# Designing a minibinder against a bacterial SnoaL-like domain-containing protein

Target sequence: MRFACPISAGRFLESYGAPGLDSPRKNVVRRYIDGFNRLDEAQVKSCLSESMRWTLFGHFQITGKSKQHKQINGLPDCEGPPRITIRHLVEEGETIMAELFCELDRKDGSVMRLAMAEVYIFEDDLIAERRAFATPLVENAFR

Starting binder sequence: MSKAEKYLKEYLDEVEEYAEETGNKQLKKLVKSVQKLMKEGNLSPEEFQRKFRKLVQKYVDDIDSDSESDSNFFENFLLLMRIIFLVEEYLQSQ

Structure prediction before any mutation:
Amino acid sequence: MRFACPISAGRFLESYGAPGLDSPRKNVVRRYIDGFNRLDEAQVKSCLSESMRWTLFGHFQITGKSKQHKQINGLPDCEGPPRITIRHLVEEGETIMAELFCELDRKDGSVMRLAMAEVYIFEDDLIAERRAFATPLVENAFR
Amino acid sequence: MSKAEKYLKEYLDEVEEYAEETGNKQLKKLVKSVQKLMKEGNLSPEEFQRKFRKLVQKYVDDIDSDSESDSNFFENFLLLMRIIFLVEEYLQSQ
């Protein structure tokens, strides 16, 4: 019988969803995505290099540094957090590729669904670049 | 009017109210510009997408460079992403 894990340390134990067999960088990606699912800005930013670059292909590129912000007090009174599911993570060197599925609730009870693919380039154990592809899935196409 | 157009219009109205309540001038400017773009007649989907991309990139550039007037970067970013997804859905419905 083991009682080595105190409840007071449960915050990082709660974010530890799998055995310690995954690579450190894959765990950073899991923590990053979980931060969006929780609307936890501090958790999201903890995964990023200060000079992180983000491209959403077809839309924009952010080339600036992350900035300190106030704690999230909620989005406009319309939708809750996203539900992003990690389908696969593949690691090659300092690159992690993620196959993601995202659900966004609408006010009328329907759900917007997106297929996403993201490439994370690491410097040490922080995400230095994010290259994202995202497309809405019309009428439940391709679960 | 398609459901995609209705969803986008309703969300833009909510984000506009949020931007006014929080004093976020750059977000309000983006929302107003997209609303104006939607009211312009005779735009092809391709012309809409090209103009929308320019609005989004300018907004991102402005909030990235303005360290004192944007204290809610993460929230603004999440709102921007949902606007982008709704516009993509709207354009797919054309």

Every structure and outcome here comes from computation, not from measurement.

## Round 1

How does the starting binder, our first reference, respond to Arg82Leu and Glu89Lys in helix 4?

Prediction: It is expected to bind much more weakly. In the reference, binder Arg82 forms a salt bridge with target Glu79, and binder Glu89 forms one with target Arg106. Leucine has no charge and lysine has the wrong sign, so neither could keep its pairing. The variant has no reliable modelled placement, and either substitution could be responsible.

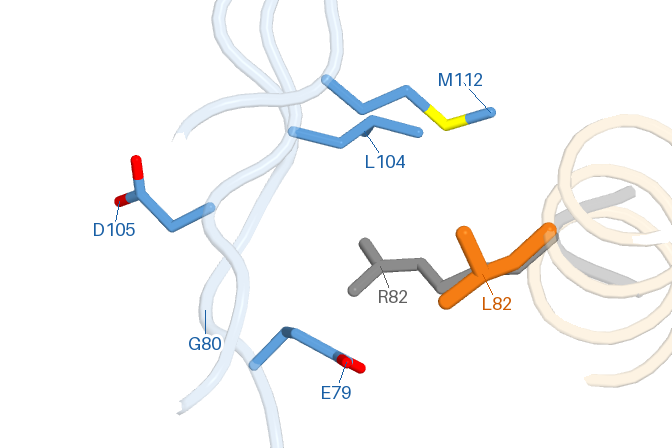
Arg82Leu near target Glu79 and Leu104, with the variant laid onto the earlier pose (old side chain gray, new one orange, target residues blue). The close-ups each come from a single predicted structure, whose polar contacts are dashed; only those that persist from model to model count as bonds in the text.

## Round 2

What follows from Val60Phe and Asp64Val in binder helix 3?

Prediction: The pair is predicted to destabilize the complex severely. Binder Val60 sits against target Phe60 and Ile62, while Asp64 only grazes the target stretch from Ile62 to Lys67. An aromatic ring may be too bulky for the valine's space, but without a trustworthy pose or separate variants, that remains a guess.

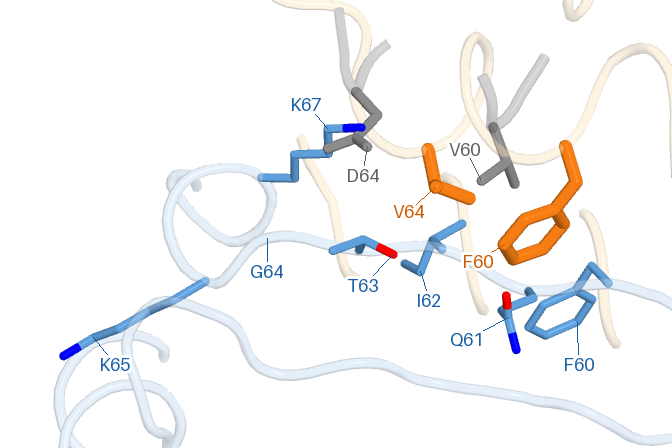
Val60Phe and Asp64Val beside target Phe60, Ile62 and Lys67.

## Round 3

What does Glu89Arg do on its own?

Prediction: The variant scores far below the reference. Binder Glu89 pairs with target Arg106 and rests against Met112. No dependable pose emerges with arginine, probably because a second positive group beside Arg106 turns attraction into repulsion. The lysine of round 1 would face the same problem.

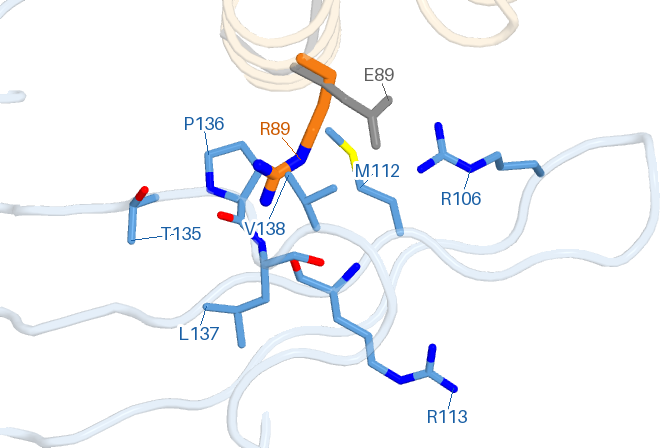
Glu89Arg near target Arg106 and Met112, with the variant superimposed on the earlier pose.

## Round 4

How does Tyr7His, in binder helix 1, compare with the reference?

Prediction: It is predicted to weaken binding greatly. Tyr7 lies against target Arg106 and Asp108 and hydrogen bonds to Asp108 and Ser110. Histidine is shorter and may not span the same distance, though the variant's placement is too uncertain to show what is lost.

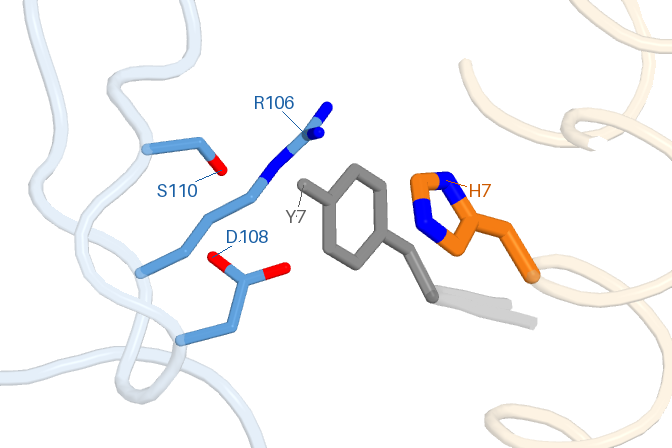
Tyr7His with target Arg106, Asp108 and Ser110.

## Round 5

What happens with Glu14Gln in helix 1 and Ile84Thr in helix 4?

Prediction: This binder is predicted to bind more weakly. Its reference uses Glu14 for a salt bridge with target Lys107, and Ile84 to cover target Leu56, His59 and Phe60. Glutamine removes the charge, and threonine brings a smaller, polar group to a largely hydrophobic patch. Either could hurt, and no reliable pose is available to distinguish them.

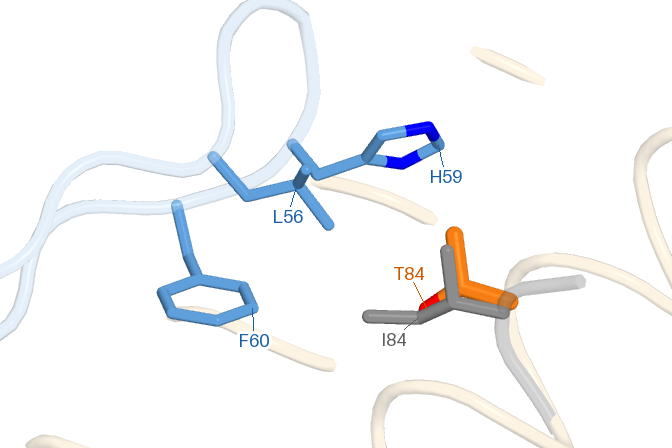
Ile84Thr by target Leu56, His59 and Phe60, with the variant overlaid on the earlier pose.

## Round 6

What is the effect of Glu14Gln alone?

Prediction: It also scores below the reference. Binder Gln14 loses the glutamate's salt bridge with target Lys107 and its contact with Cys78, and merely brushes Asp77. The two side chains are similar in size, so charge probably matters here. This substitution could account for the decline in round 5, leaving the cost of Ile84Thr unresolved.

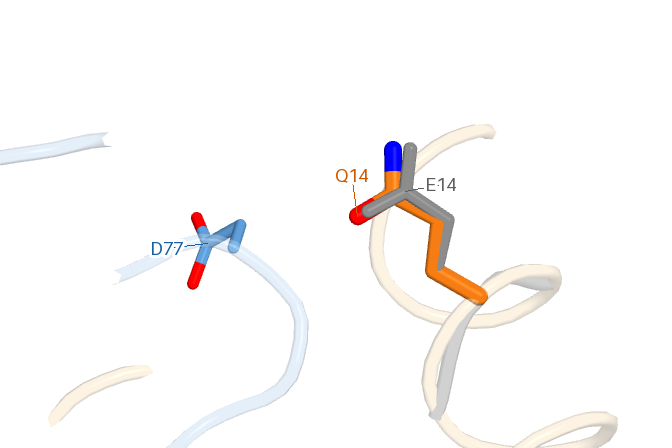
Glu14Gln near target Asp77, with the old binder laid onto the new pose.

## Round 7

How do Phe73Leu and Arg82Asn, both in binder helix 4, affect the complex?

Prediction: They are predicted to destabilize it sharply. Phe73 ordinarily touches target Ile62, while Arg82 lies along Leu104 and pairs with Glu79. Short, neutral asparagine can supply neither that reach nor that charge. This would fit round 1, but the variant cannot be placed with confidence, and the loss of the ring at 73 may contribute.

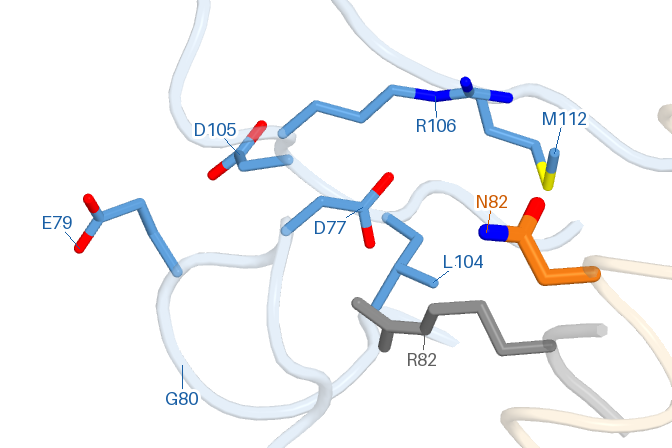
Arg82Asn among target Glu79, Gly80 and Leu104.

## Round 8

What comes of Asp70Glu and Asn72Ser, in the binder loop before helix 4?

Prediction: Together they are predicted to strengthen binding. Asp70 has no consistent target partner, and Asn72 only skims target His69 and Lys70. Afterward, binder Glu70 makes a backbone hydrogen bond with target Lys70, while Ser72 leans against that lysine and hydrogen bonds to target Glu41. Binder Phe77 also reaches target Phe36. A better anchored loop plausibly explains the gain, though neither substitution can take sole credit. Both enter the reference.

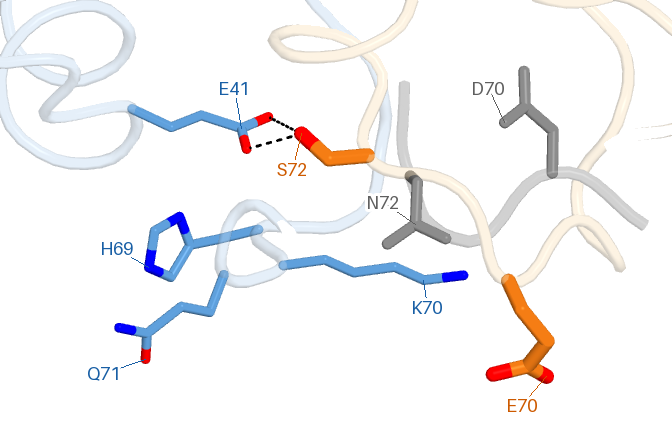
Asn72Ser and Asp70Glu beside target Glu41, His69 and Lys70.

## Round 9

How does the binder fare with Leu86Tyr in helix 4?

Prediction: It is predicted to bind more tightly. Binder Leu86 touches target Met112, whereas tyrosine reaches Arg106 as well, and an aromatic face is a good partner for arginine's flat, charged end. Binder Gln92 also gains hydrogen bonds to target Thr135 and the Pro136 backbone. These gains apparently outweigh two costs: binder Tyr11 loses a hydrogen bond to target Glu79, and binder Glu14 comes near that same acid. Tyr86 is carried forward.

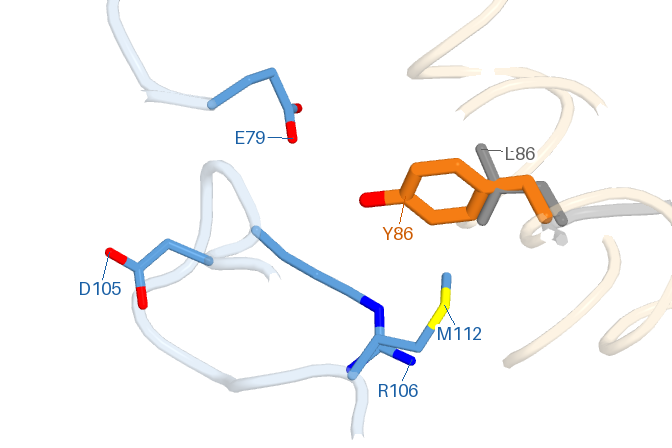
Leu86Tyr with target Arg106 and Met112.

## Round 10

What does Tyr7His do in the present reference?

Prediction: This time the variant scores about level with it. Binder His7 gives up the hydrogen bond to target Ser110, but bonds to Arg106 and Asp108 and still lies against Arg106. Histidine can therefore serve this polar site. Perhaps the substitutions adopted since round 4 hold the binder well enough to tolerate it, which would make its effect dependent on the surrounding design. The reference keeps Tyr7.

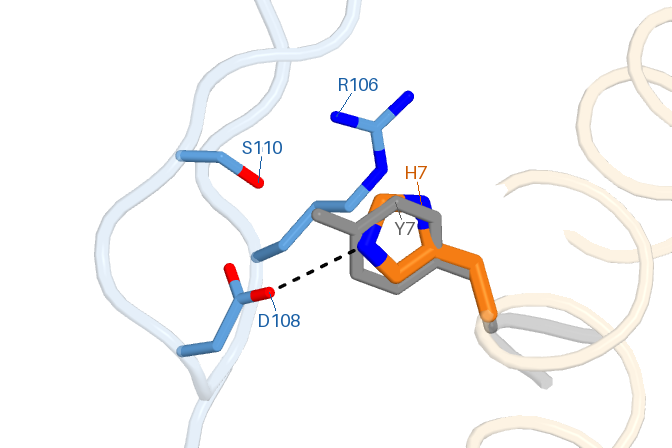
Tyr7His beside target Arg106, Asp108 and Ser110.

## Round 11

What results from Phe74Val and Phe77Leu in binder helix 4?

Prediction: Binding is predicted to stay about the same. Val74 retains target Phe36, Glu41, Val44 and Ile72 but loses Leu39 and Asp40. Leu77 keeps Trp54 while losing Phe36, Phe60 and Ile62. New contacts may compensate, including binder Leu78 with target Pro82 and a backbone hydrogen bond between binder Phe73 and target Glu41. The region seems to tolerate smaller hydrophobic side chains, but the reference stays unchanged.

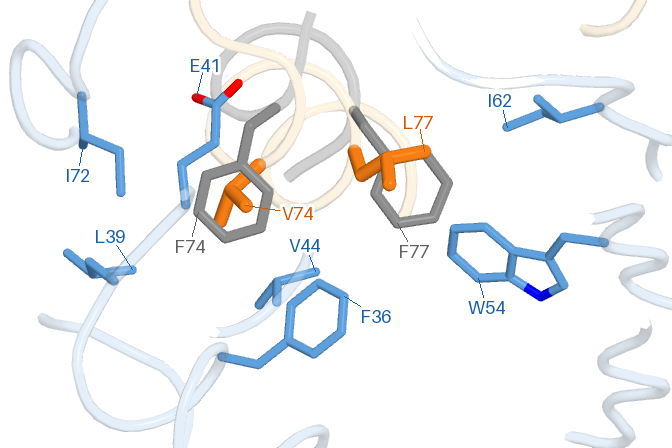
Phe74Val and Phe77Leu among target Phe36, Val44, Trp54 and Ile62.

## Round 12

What is the effect of Glu14Asp together with Tyr86Leu?

Prediction: The combination is predicted to weaken binding. Binder Asp14 makes a salt bridge with target Lys107, but trades the glutamate's unfavorable closeness to target Glu79 for closeness to Asp77. Binder Leu86 keeps Met112 and loses Arg106, and binder Gln92 loses its bond to the target Pro136 backbone. Undoing the gain of round 9 is a likely cause, so aspartate itself is hard to judge.

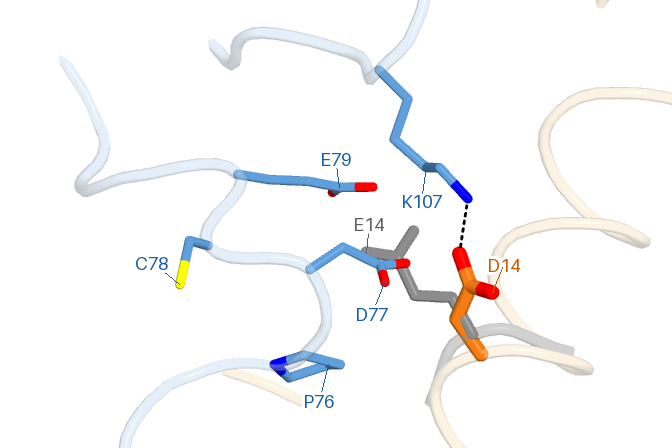
Glu14Asp near target Asp77, Glu79 and Lys107.

## Round 13

How does Phe77Met, in binder helix 4, change the complex?

Prediction: It is predicted to stabilize the complex. Methionine keeps the phenylalanine's contacts with target Trp54, Phe60 and Ile62 and drops Phe36, so the contacts alone do not explain the gain. A flexible chain may settle among these hydrophobic groups more easily than a rigid ring, while reaching farther than the leucine of round 11. Met77 joins the reference.

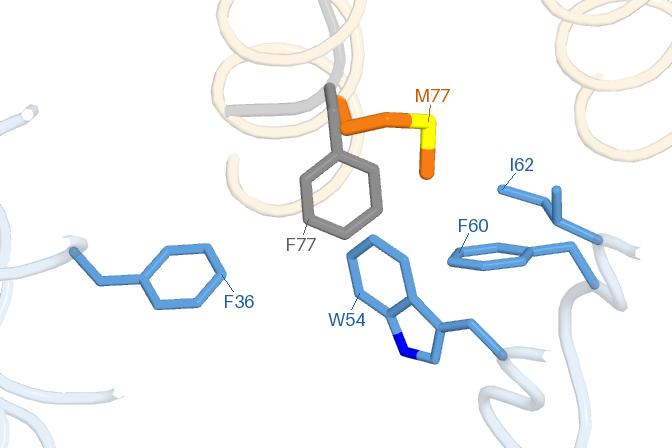
Phe77Met with target Phe36, Trp54, Phe60 and Ile62.

## Round 14

What follows from Arg53Gln and Asp64Ala in binder helix 3?

Prediction: The variant scores above the reference. Binder Arg53 lies against target Gly58 and His59; glutamine stays with His59 and adds a hydrogen bond to its backbone. Binder Phe52 now meets His59 too, although binder Tyr18 loses a contact with target Gly74. Position 64 remains marginal, grazing target Ile62 instead of Thr63 and Lys67. The fit around His59 is the more visible explanation, but the substitutions are not tested apart. Both are carried forward.

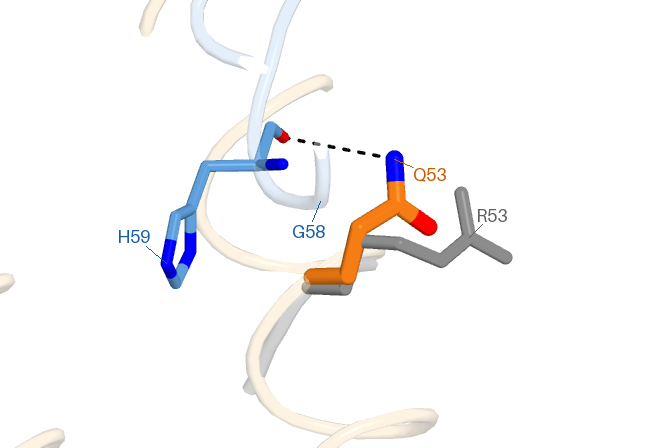
Arg53Gln beside target Gly58 and His59.

## Round 15

How does the binder respond to Tyr11Asn in helix 1 and Met81Asp in helix 4?

Prediction: It is predicted to bind far more weakly. Binder Tyr11 rests against target Glu79, and Met81 fills a hydrophobic site formed by target Trp54, Leu56 and Phe60. Burying aspartate there would strip water from a charged group, probably at a high cost. No credible pose is found, however, and shortening residue 11 may also matter.

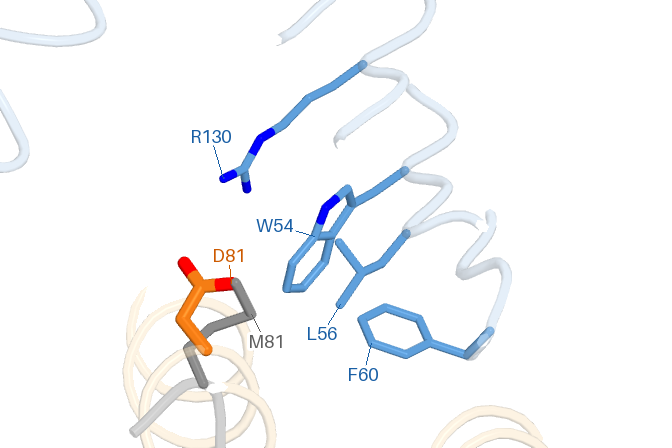
Met81Asp by target Trp54, Leu56 and Phe60.

## Round 16

What do Arg82Lys and Tyr86Asp do in binder helix 4?

Prediction: They score well below the reference, by a large margin. Lys82 retains target Leu104 but loses arginine's salt bridge with Glu79 and hydrogen bond to the Gly80 backbone, ending up near the positive Arg106. Asp86 gains a salt bridge with Arg106, evidently not enough. Helix 1 also shifts its contacts, with binder Tyr7 leaving target Asp108 and Ser110 for Asp77. Positive charge alone may not replace arginine's branched bonding group, though losing the ring at 86 could share the blame.

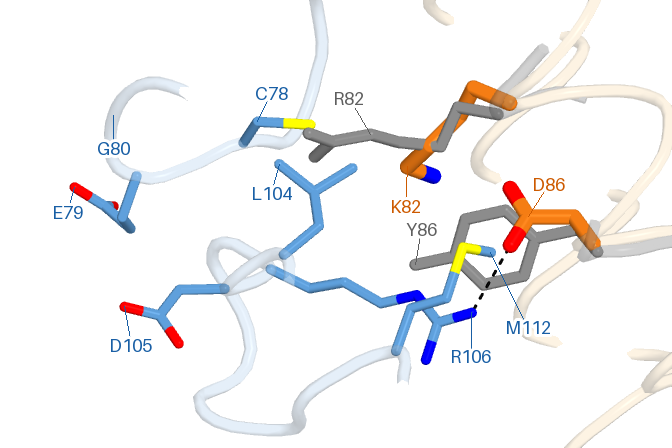
Arg82Lys and Tyr86Asp among target Glu79, Gly80, Leu104 and Arg106.

## Round 17

What happens with Asp66Leu in the binder loop and Glu89Tyr in helix 4?

Prediction: The pair is predicted to destabilize the complex. Binder Leu66 loses the backbone hydrogen bond that Asp66 makes with target Gln68. Tyr89 keeps target Met112 and Pro136 and adds Val138, but forfeits the salt bridge with Arg106. Binder Phe85 also loses target Met112. The result fits a preference for an acid at 89, although the loop substitution may contribute.

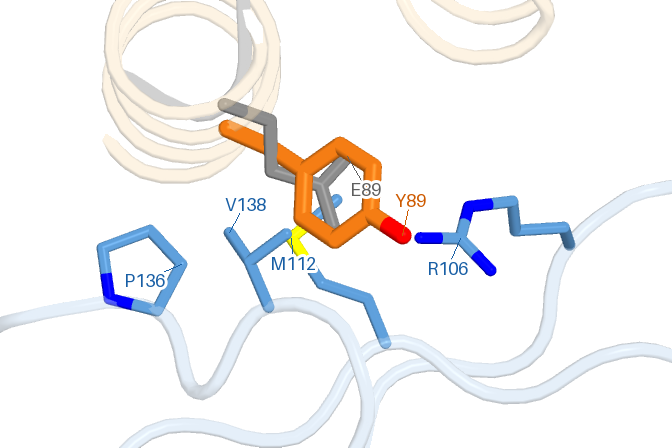
Glu89Tyr with target Arg106, Met112, Pro136 and Val138.

## Round 18

How does Phe74Tyr, in binder helix 4, compare with the reference?

Prediction: It scores about the same. The ring stays against target Phe36, Glu41, Val44 and Ile72, exchanging Leu39 and Asp40 for Lys45 and Leu48, while binder Phe52 loses target His59. The added hydroxyl makes no evident hydrogen bond, which may be why it brings no advantage. Phe74 is retained.

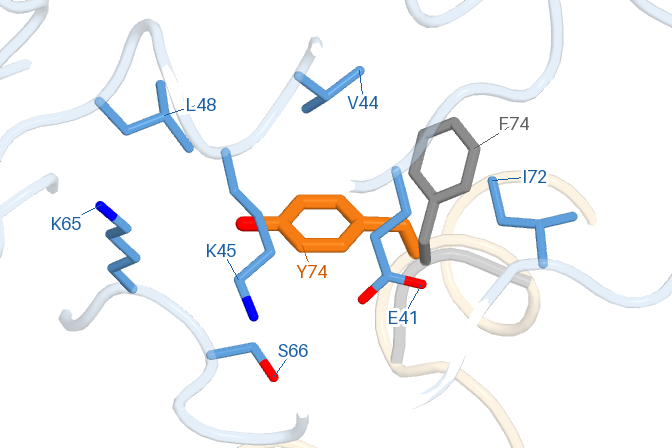
Phe74Tyr near target Glu41, Val44, Lys45 and Leu48.

## The resulting design

The best design is the reference from round 14, carrying Arg53Gln, Asp64Ala, Asp70Glu, Asn72Ser, Phe77Met and Leu86Tyr. It scores far above the starting binder, and its interface is modelled with confidence.

Final binder sequence: MSKAEKYLKEYLDEVEEYAEETGNKQLKKLVKSVQKLMKEGNLSPEEFQRKFQKLVQKYVDDIASDSESESSFFENMLLLMRIIFYVEEYLQSQ

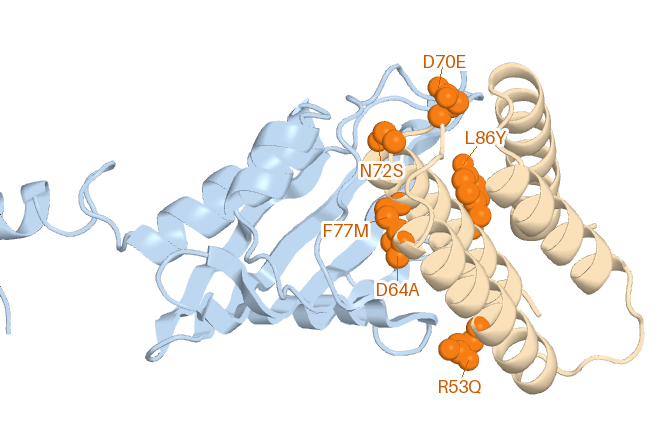
The whole final complex, with the target pale blue, the binder pale orange and the side chains that differ from the start as orange spheres.

## What this target wants from a binder

The predictions favor a hydrophobic face on binder helix 4. Met77, Met81 and Ile84, with Val60 from helix 3, cover the target patch of Trp54, Leu56, Phe60 and Ile62. Methionine is preferred at 77, while position 74, beside target Phe36 and Val44, tolerates several nonpolar or aromatic shapes. Binder Phe85 meets target Leu104, Met112 and Leu114, but is never varied.

Around this face, the predictions favor matched charges: binder Arg82 for target Glu79, Glu89 for Arg106 and Glu14 for Lys107. Target Arg106 also suits a tyrosine at binder position 86. Tyrosine is the safer choice at 7, where histidine's effect depends on the background. At the edges, binder Glu70 and Ser72 engage target Lys70 and Glu41, and Gln53 engages the His59 backbone, each adopted as part of a pair.

The clearest things to avoid are a positive charge at binder position 89 and neutral glutamine at 14. Paired substitutions also argue, less directly, against replacing Arg82, adding bulk at 60 or burying an acid at 81.